# A nanobody on an acyl carrier protein, one substitution at a time

The surface in play is a greasy stretch of helix beside a more polar loop. The helix offers leucines and valines with acidic residues among them, while the loop mixes glycine, serine, a valine and charged side chains. It belongs to an acyl carrier protein from *Streptomyces*, one of the small proteins that carry growing acyl chains on a cofactor arm attached to a conserved serine. The binder is a nanobody, a single antibody domain that reaches its target mostly through three loops, CDR1 to CDR3. Nothing here has been measured in a laboratory: structures and binding effects alike are computed.

Target sequence: MSTPAPKFQDRMLQLLAEQLDLDAEELRPEQTFRELGVDSLALVELVVAVENDLDLEFPAELDGVSRESTLGEACSALEALAVPGRTPAGPAGGEARVEG

Starting nanobody: EVQLVESGGGLVQAGGSLRLSCAASGFTVSDHLMTWYRQAPGKEREWVAAIDSSDSTNYADSVKGRFTISRDNSKNTVYLQMNSLKPEDTAVYYCNVAIEGGADVGFLYWGQGTQVTVSS

Predicted starting complex, target first:
């Protein structure tokens, strides 16, 4: 039986590692985005990648997400801000399909 | 209040050109990361191009050499010049701003989008 640790963090770190062309094992929750050389574009790309991959929506305000955040802090902040995804009425830009 | 309004979309034949505009209010476009994303029906939202506060530009591989992002600070507007359009460029195009406070990405704002349809 797995621990209650959310798969959210594992998946976010995997997406970030792919973005940085690193192995996921090279990333640790204690590191900051700034230490990893992540700039604002890369951080925005990570947020969008997480939305796409996990079928989530994030609000415009992303409290707790900055280049000074540790990976663990940002993961916790994003997970707390996330809303499960689509309904047939769909979010902006997407085509609604037979979902929900 | 922050607003982004995209325009310039439309129907165009393959090989044609369009220029999208993203008119901004509530912030100064030269101070922040501005990006274009697109989403085709049934697909994930895809990054296209970015211009940061240092005027550095970046493009997705699928659009390099065909698309150019720029901004006109006197009009507080960001542009996406799209040349040599292909049917696979068909999507709703969204403008985005990341409102930065020093090292922070504190707010992400999206426009409503503008439809681009490229017919073969």

Residues are numbered sequentially along each chain, not by an antibody scheme.

In the starting model, the nanobody's L33 (CDR1), W47 (framework) and A50 (CDR2) all rest on the target's L41, and Y37 and W110 (both framework) cover V48. R45, also framework, pairs its positive charge with the target's E51. CDR3 does the rest: V105 sits on S40 and L43, D104 hydrogen-bonds to S66, G106 makes a backbone pairing with L62, F107 leans on E61, and L108 fills a pocket of V44, V47 and L62.

Each candidate below is compared with the incumbent, the best design so far. The starting nanobody is the first incumbent.

## 1. V105I and Y109F

This candidate changes V to I at position 105 and Y to F at position 109, both in CDR3. Predicted binding is unchanged, and the incumbent stays. In the incumbent, V105 packs on the target's S40 and L43, and Y109 on A60. In the new model the loop shifts: I105 loses steady contact, F109 moves to E61, and the binder's F107 picks up L43 and V65. Probably one set of hydrophobic contacts simply replaces another of similar worth.

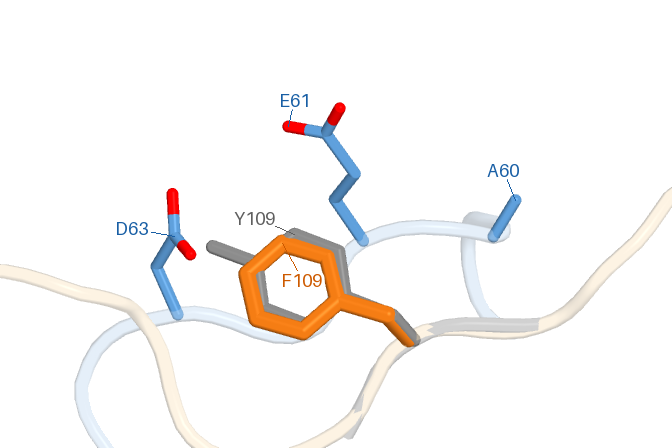
Close-up of Y109F near the target's A60, E61 and D63, with the old side chain in gray, the new one in orange and the target's residues in blue. Only one of the repeated predictions is pictured each time, with dashes for its possible hydrogen bonds; only those that persist from model to model count as bonds in the text.

## 2. F107V and L108G

Two neighbors in CDR3 change together: F to V at position 107 and L to G at position 108. The pair is predicted to be harmful, so the incumbent is kept. Before the change, F107 packs on the target's E61, while L108 packs on V44, V47 and L62 and pairs through its backbone with A60. The model of the candidate is too uncertain for its new contacts to be read. Glycine has no side chain to fill a greasy pocket, which may account for part of the loss, but the two effects cannot be separated here.

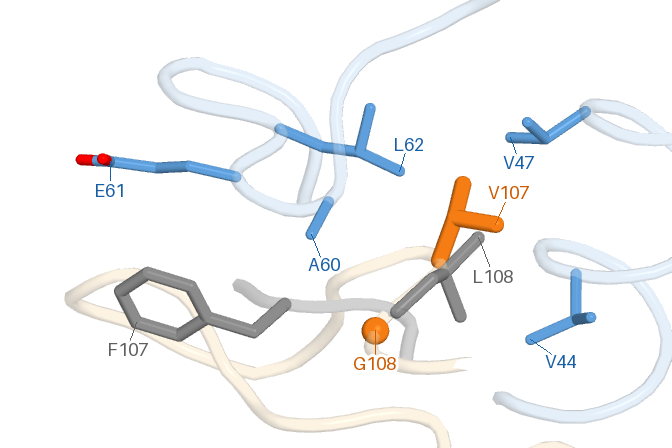
Close-up of F107V and L108G, with the target's V44, V47, A60, E61 and L62.

## 3. N58F and F107L

Here N becomes F at position 58 in CDR2, and F becomes L at position 107 in CDR3. Computed binding goes down, and the incumbent holds its place. N58 only grazes the target's L41 to begin with, whereas F107 packs on E61. Once again the model gives no trustworthy placement for either new side chain, so the contacts do not explain the drop or show which substitution causes it.

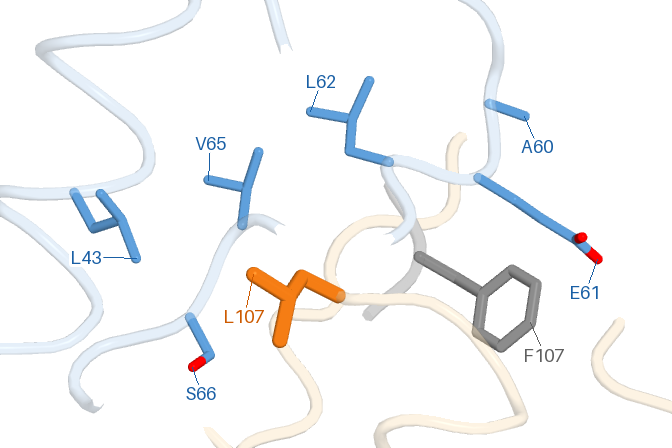
Close-up of F107L, with the target's L43, A60, E61, L62, V65 and S66.

## 4. D104T

One CDR3 substitution, D to T at position 104, is predicted to be harmless and no more, so the incumbent remains. D104 hydrogen-bonds to the target's S66 and packs against it; T104 keeps no steady contact at all. That the loss costs nothing suggests the aspartate's polar contact contributes little overall.

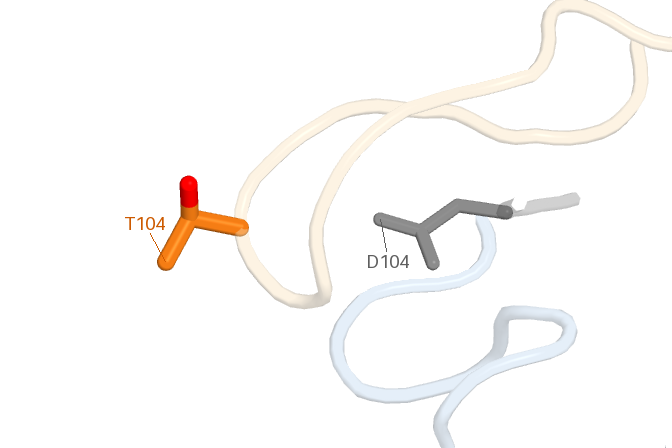
Close-up of D104T, with no target residue close enough to be drawn.

## 5. A103G and D104S

At the tip of CDR3, A becomes G at position 103 and D becomes S at position 104. The predicted effect is neutral, and the design is not carried forward. A103 starts with a backbone pairing to the target's R67 and packing on E68, beside D104's bond to S66. Afterward, G103 merely skims S66 and E68, and S104 does the same to V65 and S66. Firm contacts fade without a predicted penalty, which hints that this stretch is not where most of the binding comes from.

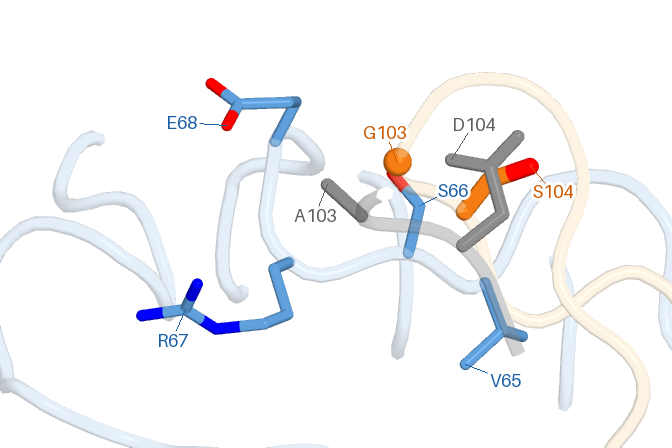
Close-up of A103G and D104S, with the target's V65, S66, R67 and E68.

## 6. V105T

This candidate swaps V for T at position 105 in CDR3, a similar size but more polar. Predicted binding neither rises nor falls, and the incumbent stands. V105's packing on the target's S40 and L43 gives way to a light touch on D63. The loop shifts as well: Y109 leaves A60, while F107 gains L43, V65 and a backbone pairing with L62. Those gains plausibly offset what position 105 gives up.

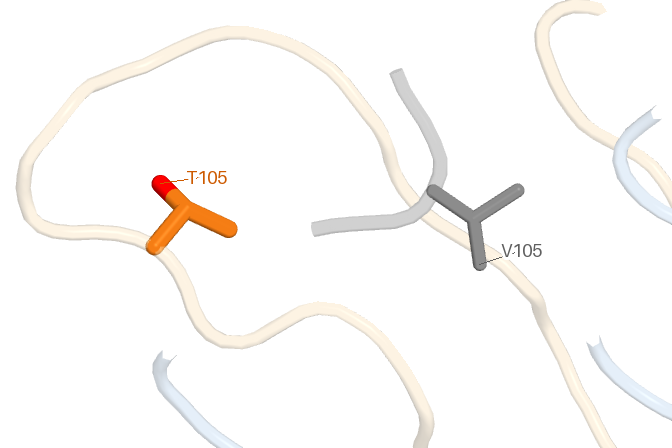
Close-up of V105T, with no target residue close enough to be drawn.

## 7. F107H

Position 107 in CDR3 goes from F to H, still a ring but a polar one. The substitution is predicted to be harmless, without improving on the incumbent, which stays. F107 packs on the target's E61; H107 instead hydrogen-bonds to D63. A polar ring beside acidic residues is reasonable chemistry, and the trade appears to come out even.

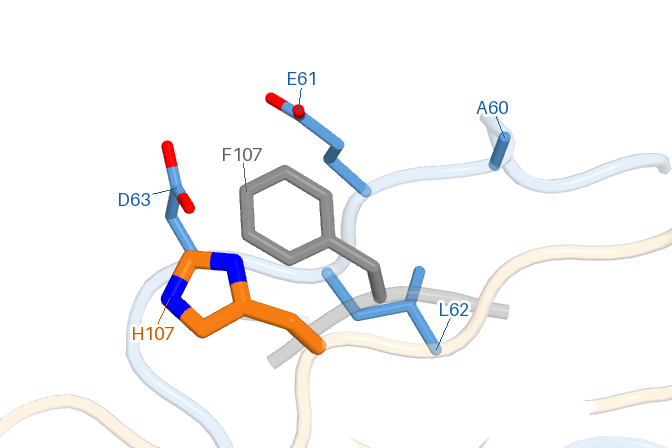
Close-up of F107H, with the target's A60, E61, L62 and D63.

## 8. L33V and V105L

The substitutions are L to V at position 33 in CDR1 and V to L at position 105 in CDR3. Computed binding stays level, so the incumbent is retained. L33 packs on the target's S40 and L41, but the shorter V33 only brushes S40, and L105 finds no steady partner. W47 also leaves L41 as the pose shifts. In return, the binder's A98 reaches S40 and F107 packs on L43. The gains and losses seem to balance, though the pair hides what each substitution does alone.

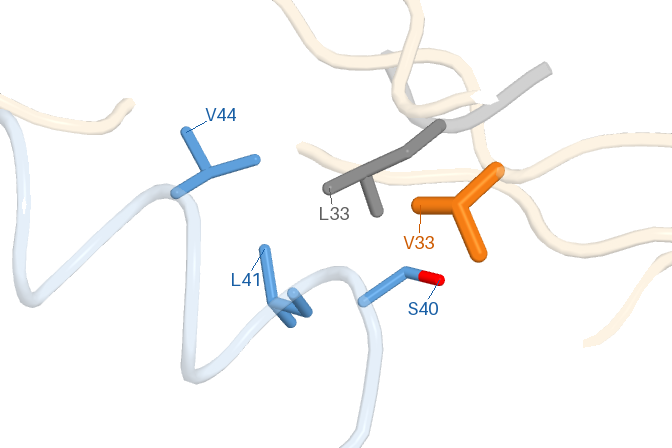
Close-up of L33V, with the target's S40, L41 and V44.

## 9. D104N

D to N at position 104 in CDR3 removes a negative charge and barely alters the size. Predicted binding is unchanged, leaving the incumbent in place. The hydrogen bond from D104 to the target's S66 is gone, and N104 only grazes that serine. As with threonine here, the charge does not appear to be needed.

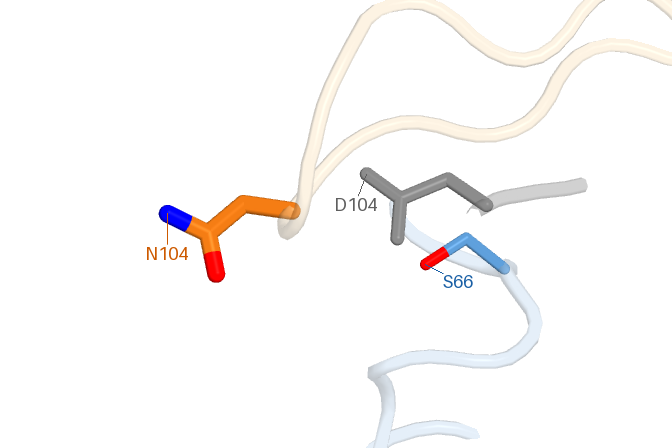
Close-up of D104N, with the target's S66.

## 10. N96L

At the start of CDR3, N becomes L at position 96. The predicted effect is nil, and the incumbent continues. N96 lightly touches the target's V44, and L96 makes no steady contact, so the added greasy bulk finds nothing to cover. Elsewhere the pose shifts: E100 meets R67 and F107 reaches L43, while Y109 lets go of A60 and W110 of V48.

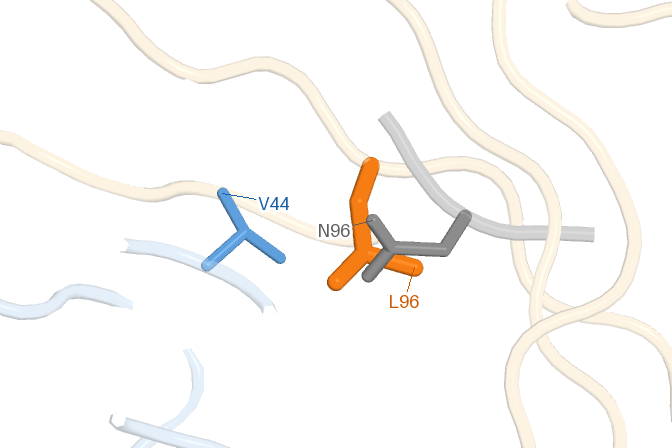
Close-up of N96L, with the target's V44.

## 11. G106I and F107A

Two adjacent CDR3 residues change, G to I at position 106 and F to A at position 107. Computed binding goes up by a large margin, and this candidate becomes the new incumbent. G106 offers only a backbone pairing with the target's L62. I106 keeps that, adds another with V65, and packs its side chain on L43, L62 and V65. A107 still touches E61 despite its small size, and A103's backbone now bonds to S66. A likely reason is the new hydrophobic side chain among hydrophobic neighbors, but the two substitutions come together and their shares are unknown.

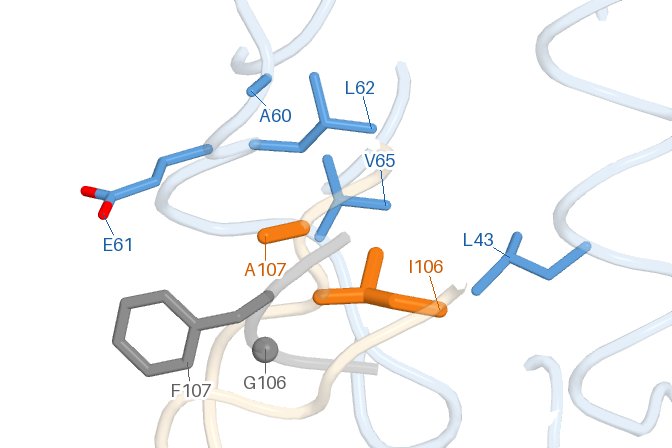
Close-up of G106I and F107A, with the target's L43, A60, E61, L62 and V65.

## 12. A98M

A to M at position 98 lengthens a side chain near the base of CDR3. It is predicted to be helpful, and the result is the new incumbent. A98 just grazes the target's V44, while M98 packs on both V44 and S40. L108 loses its own contact with V44 in the process. The longer hydrophobic side chain probably covers more of the helix than alanine can.

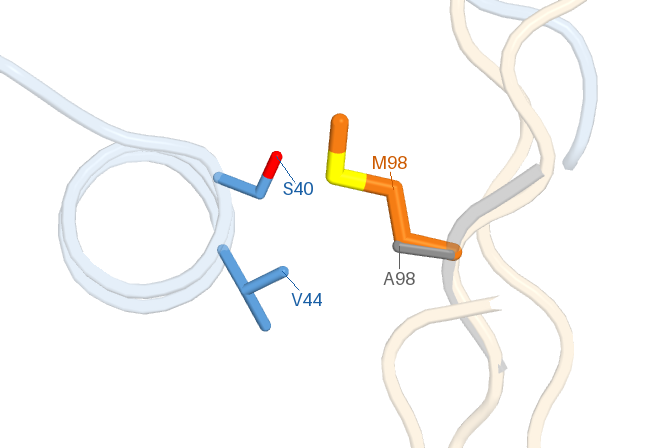
Close-up of A98M, with the target's S40 and V44.

## 13. A103N

At the CDR3 tip, A becomes N at position 103. Predicted binding holds steady, so the incumbent is not replaced. A103's backbone bond to the target's S66 disappears, and N103 makes no steady contact. E100's bond to S40, D104's backbone pairing with G64 and V105's packing on D63 go too. So many losses would suggest a penalty, and the contacts do not explain why none is predicted.

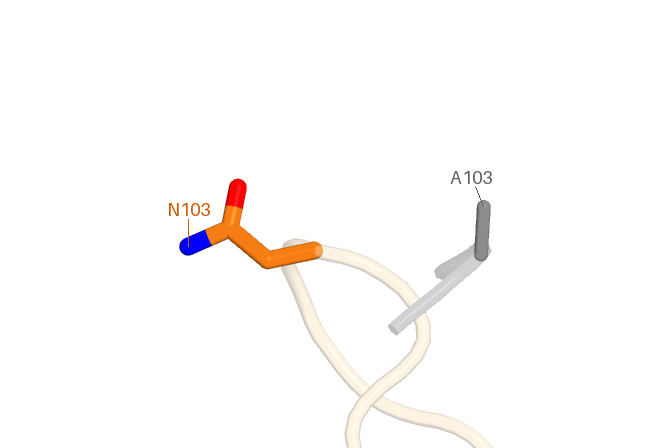
Close-up of A103N, with no target residue close enough to be drawn.

## 14. L108V

L to V at position 108 in CDR3 trims a hydrophobic side chain slightly. The substitution is predicted to be harmful, and the incumbent is kept. L108 packs on the target's V47 and L62 and pairs through its backbone with A60; V108 retains only the backbone pairing. The shorter side chain probably leaves the pocket underfilled. This time the change at 108 stands alone, so the loss belongs to it.

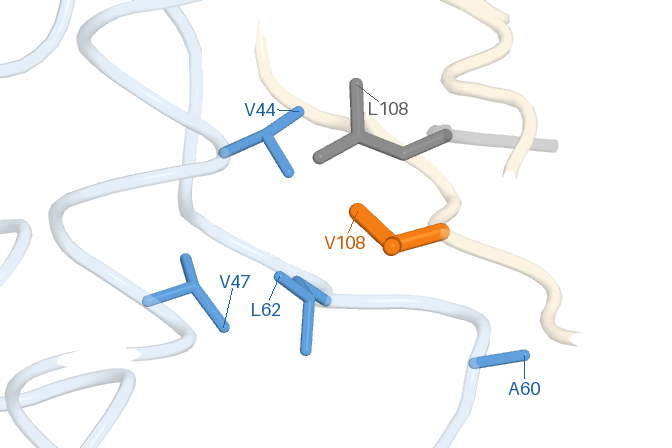
Close-up of L108V, with the target's V44, V47, A60 and L62.

## 15. V105S

Position 105 in CDR3 changes from V to the small, polar S. Predicted binding is improved, and the candidate takes over as incumbent. V105 packs on the target's D63 in this loop arrangement. S105 has only light touches, spread over L62, D63, G64, V65 and S66, while L108 regains V44. A small polar residue may suit this partly polar stretch better, but the contacts account for the gain only in part.

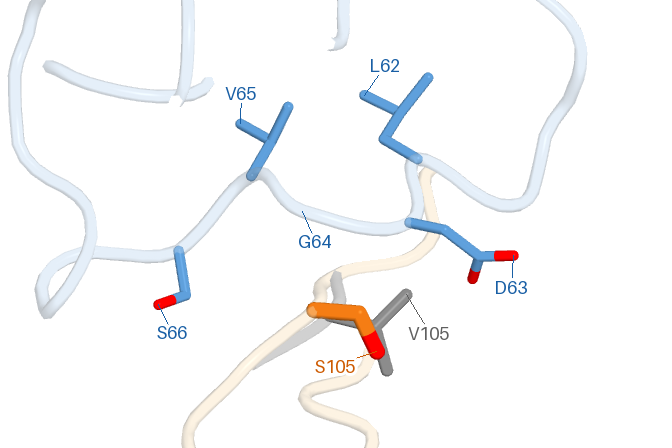
Close-up of V105S, with the target's L62, D63, G64, V65 and S66.

## 16. D104T, on the new incumbent

D to T at position 104 returns, now in a changed CDR3. It is again predicted to be harmless but no better, and the incumbent stays. D104 now meets the target through a backbone pairing with G64. T104 keeps that and adds one with V65. Since the backbone does the work, the side chain's identity seems to matter little.

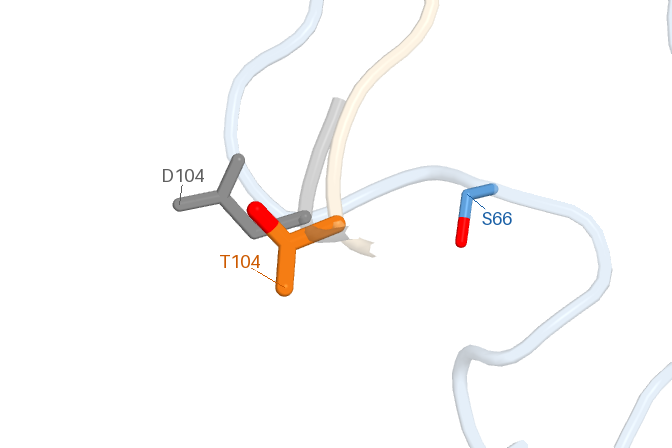
Close-up of D104T in the later design, with the target's S66.

## 17. N58K

In CDR2, N becomes K at position 58. Predicted binding is unchanged, and the incumbent is not displaced. N58 only skims the target's L41, whereas K58 forms a salt bridge with D39. Opposite charges make that pairing sensible, yet it brings no predicted gain.

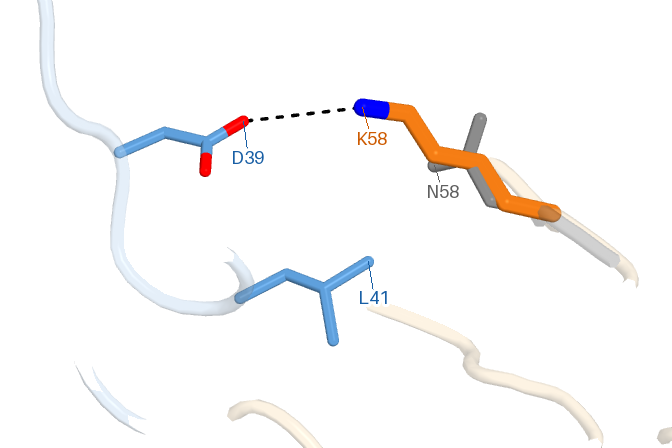
Close-up of N58K, with the target's D39 and L41.

## The final design

The overall best is the incumbent from candidate 15, which carries A98M, V105S, G106I and F107A. It is predicted to bind far better than the starting nanobody, and its modelled interface is confident.

Final nanobody: EVQLVESGGGLVQAGGSLRLSCAASGFTVSDHLMTWYRQAPGKEREWVAAIDSSDSTNYADSVKGRFTISRDNSKNTVYLQMNSLKPEDTAVYYCNVMIEGGADSIALYWGQGTQVTVSS

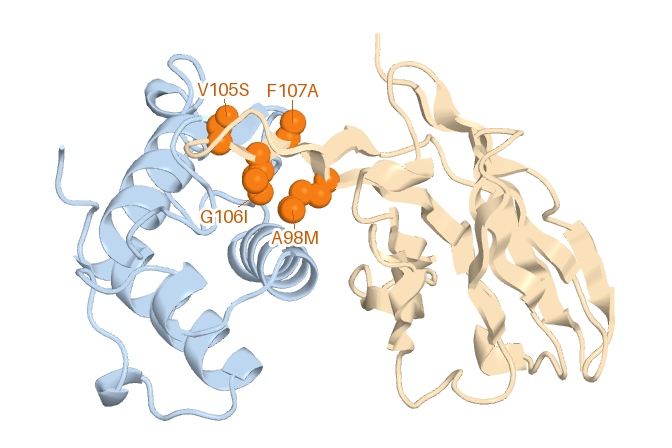
The whole final complex, with the target in pale blue, the binder in pale orange and the side chains that differ from the start as orange spheres.

## What this target wants from a binder

The predictions favor a CDR3 that puts hydrophobic side chains against the helix and the neighboring strand. Position 108 is the clearest case: leucine fills the space by V44, V47 and L62, and even valine is predicted to be worse. Position 98 favors a long, flexible hydrophobic residue such as methionine, which reaches S40 and V44.

Position 106 appears to favor isoleucine over glycine, with L43, L62 and V65 around it, though that large gain arrived together with alanine at 107. Position 107 itself is harder to read. Histidine is tolerated, alanine works beside I106, and valine and leucine appear only in pairs that do worse.

At 105, serine is favored in the later loop arrangement, while isoleucine, leucine and threonine bring no gain in the earlier one. Positions 103 and 104 tolerate every residue tried, so their side chains look like poor places to seek affinity. The framework and CDR1 contacts on L41, V44 and V48 persist in the final model and seem worth keeping, although they are hardly tested here.

What to avoid, on these predictions, is shrinking the leucine at 108, or counting on a single new polar contact or salt bridge at the rim to improve binding.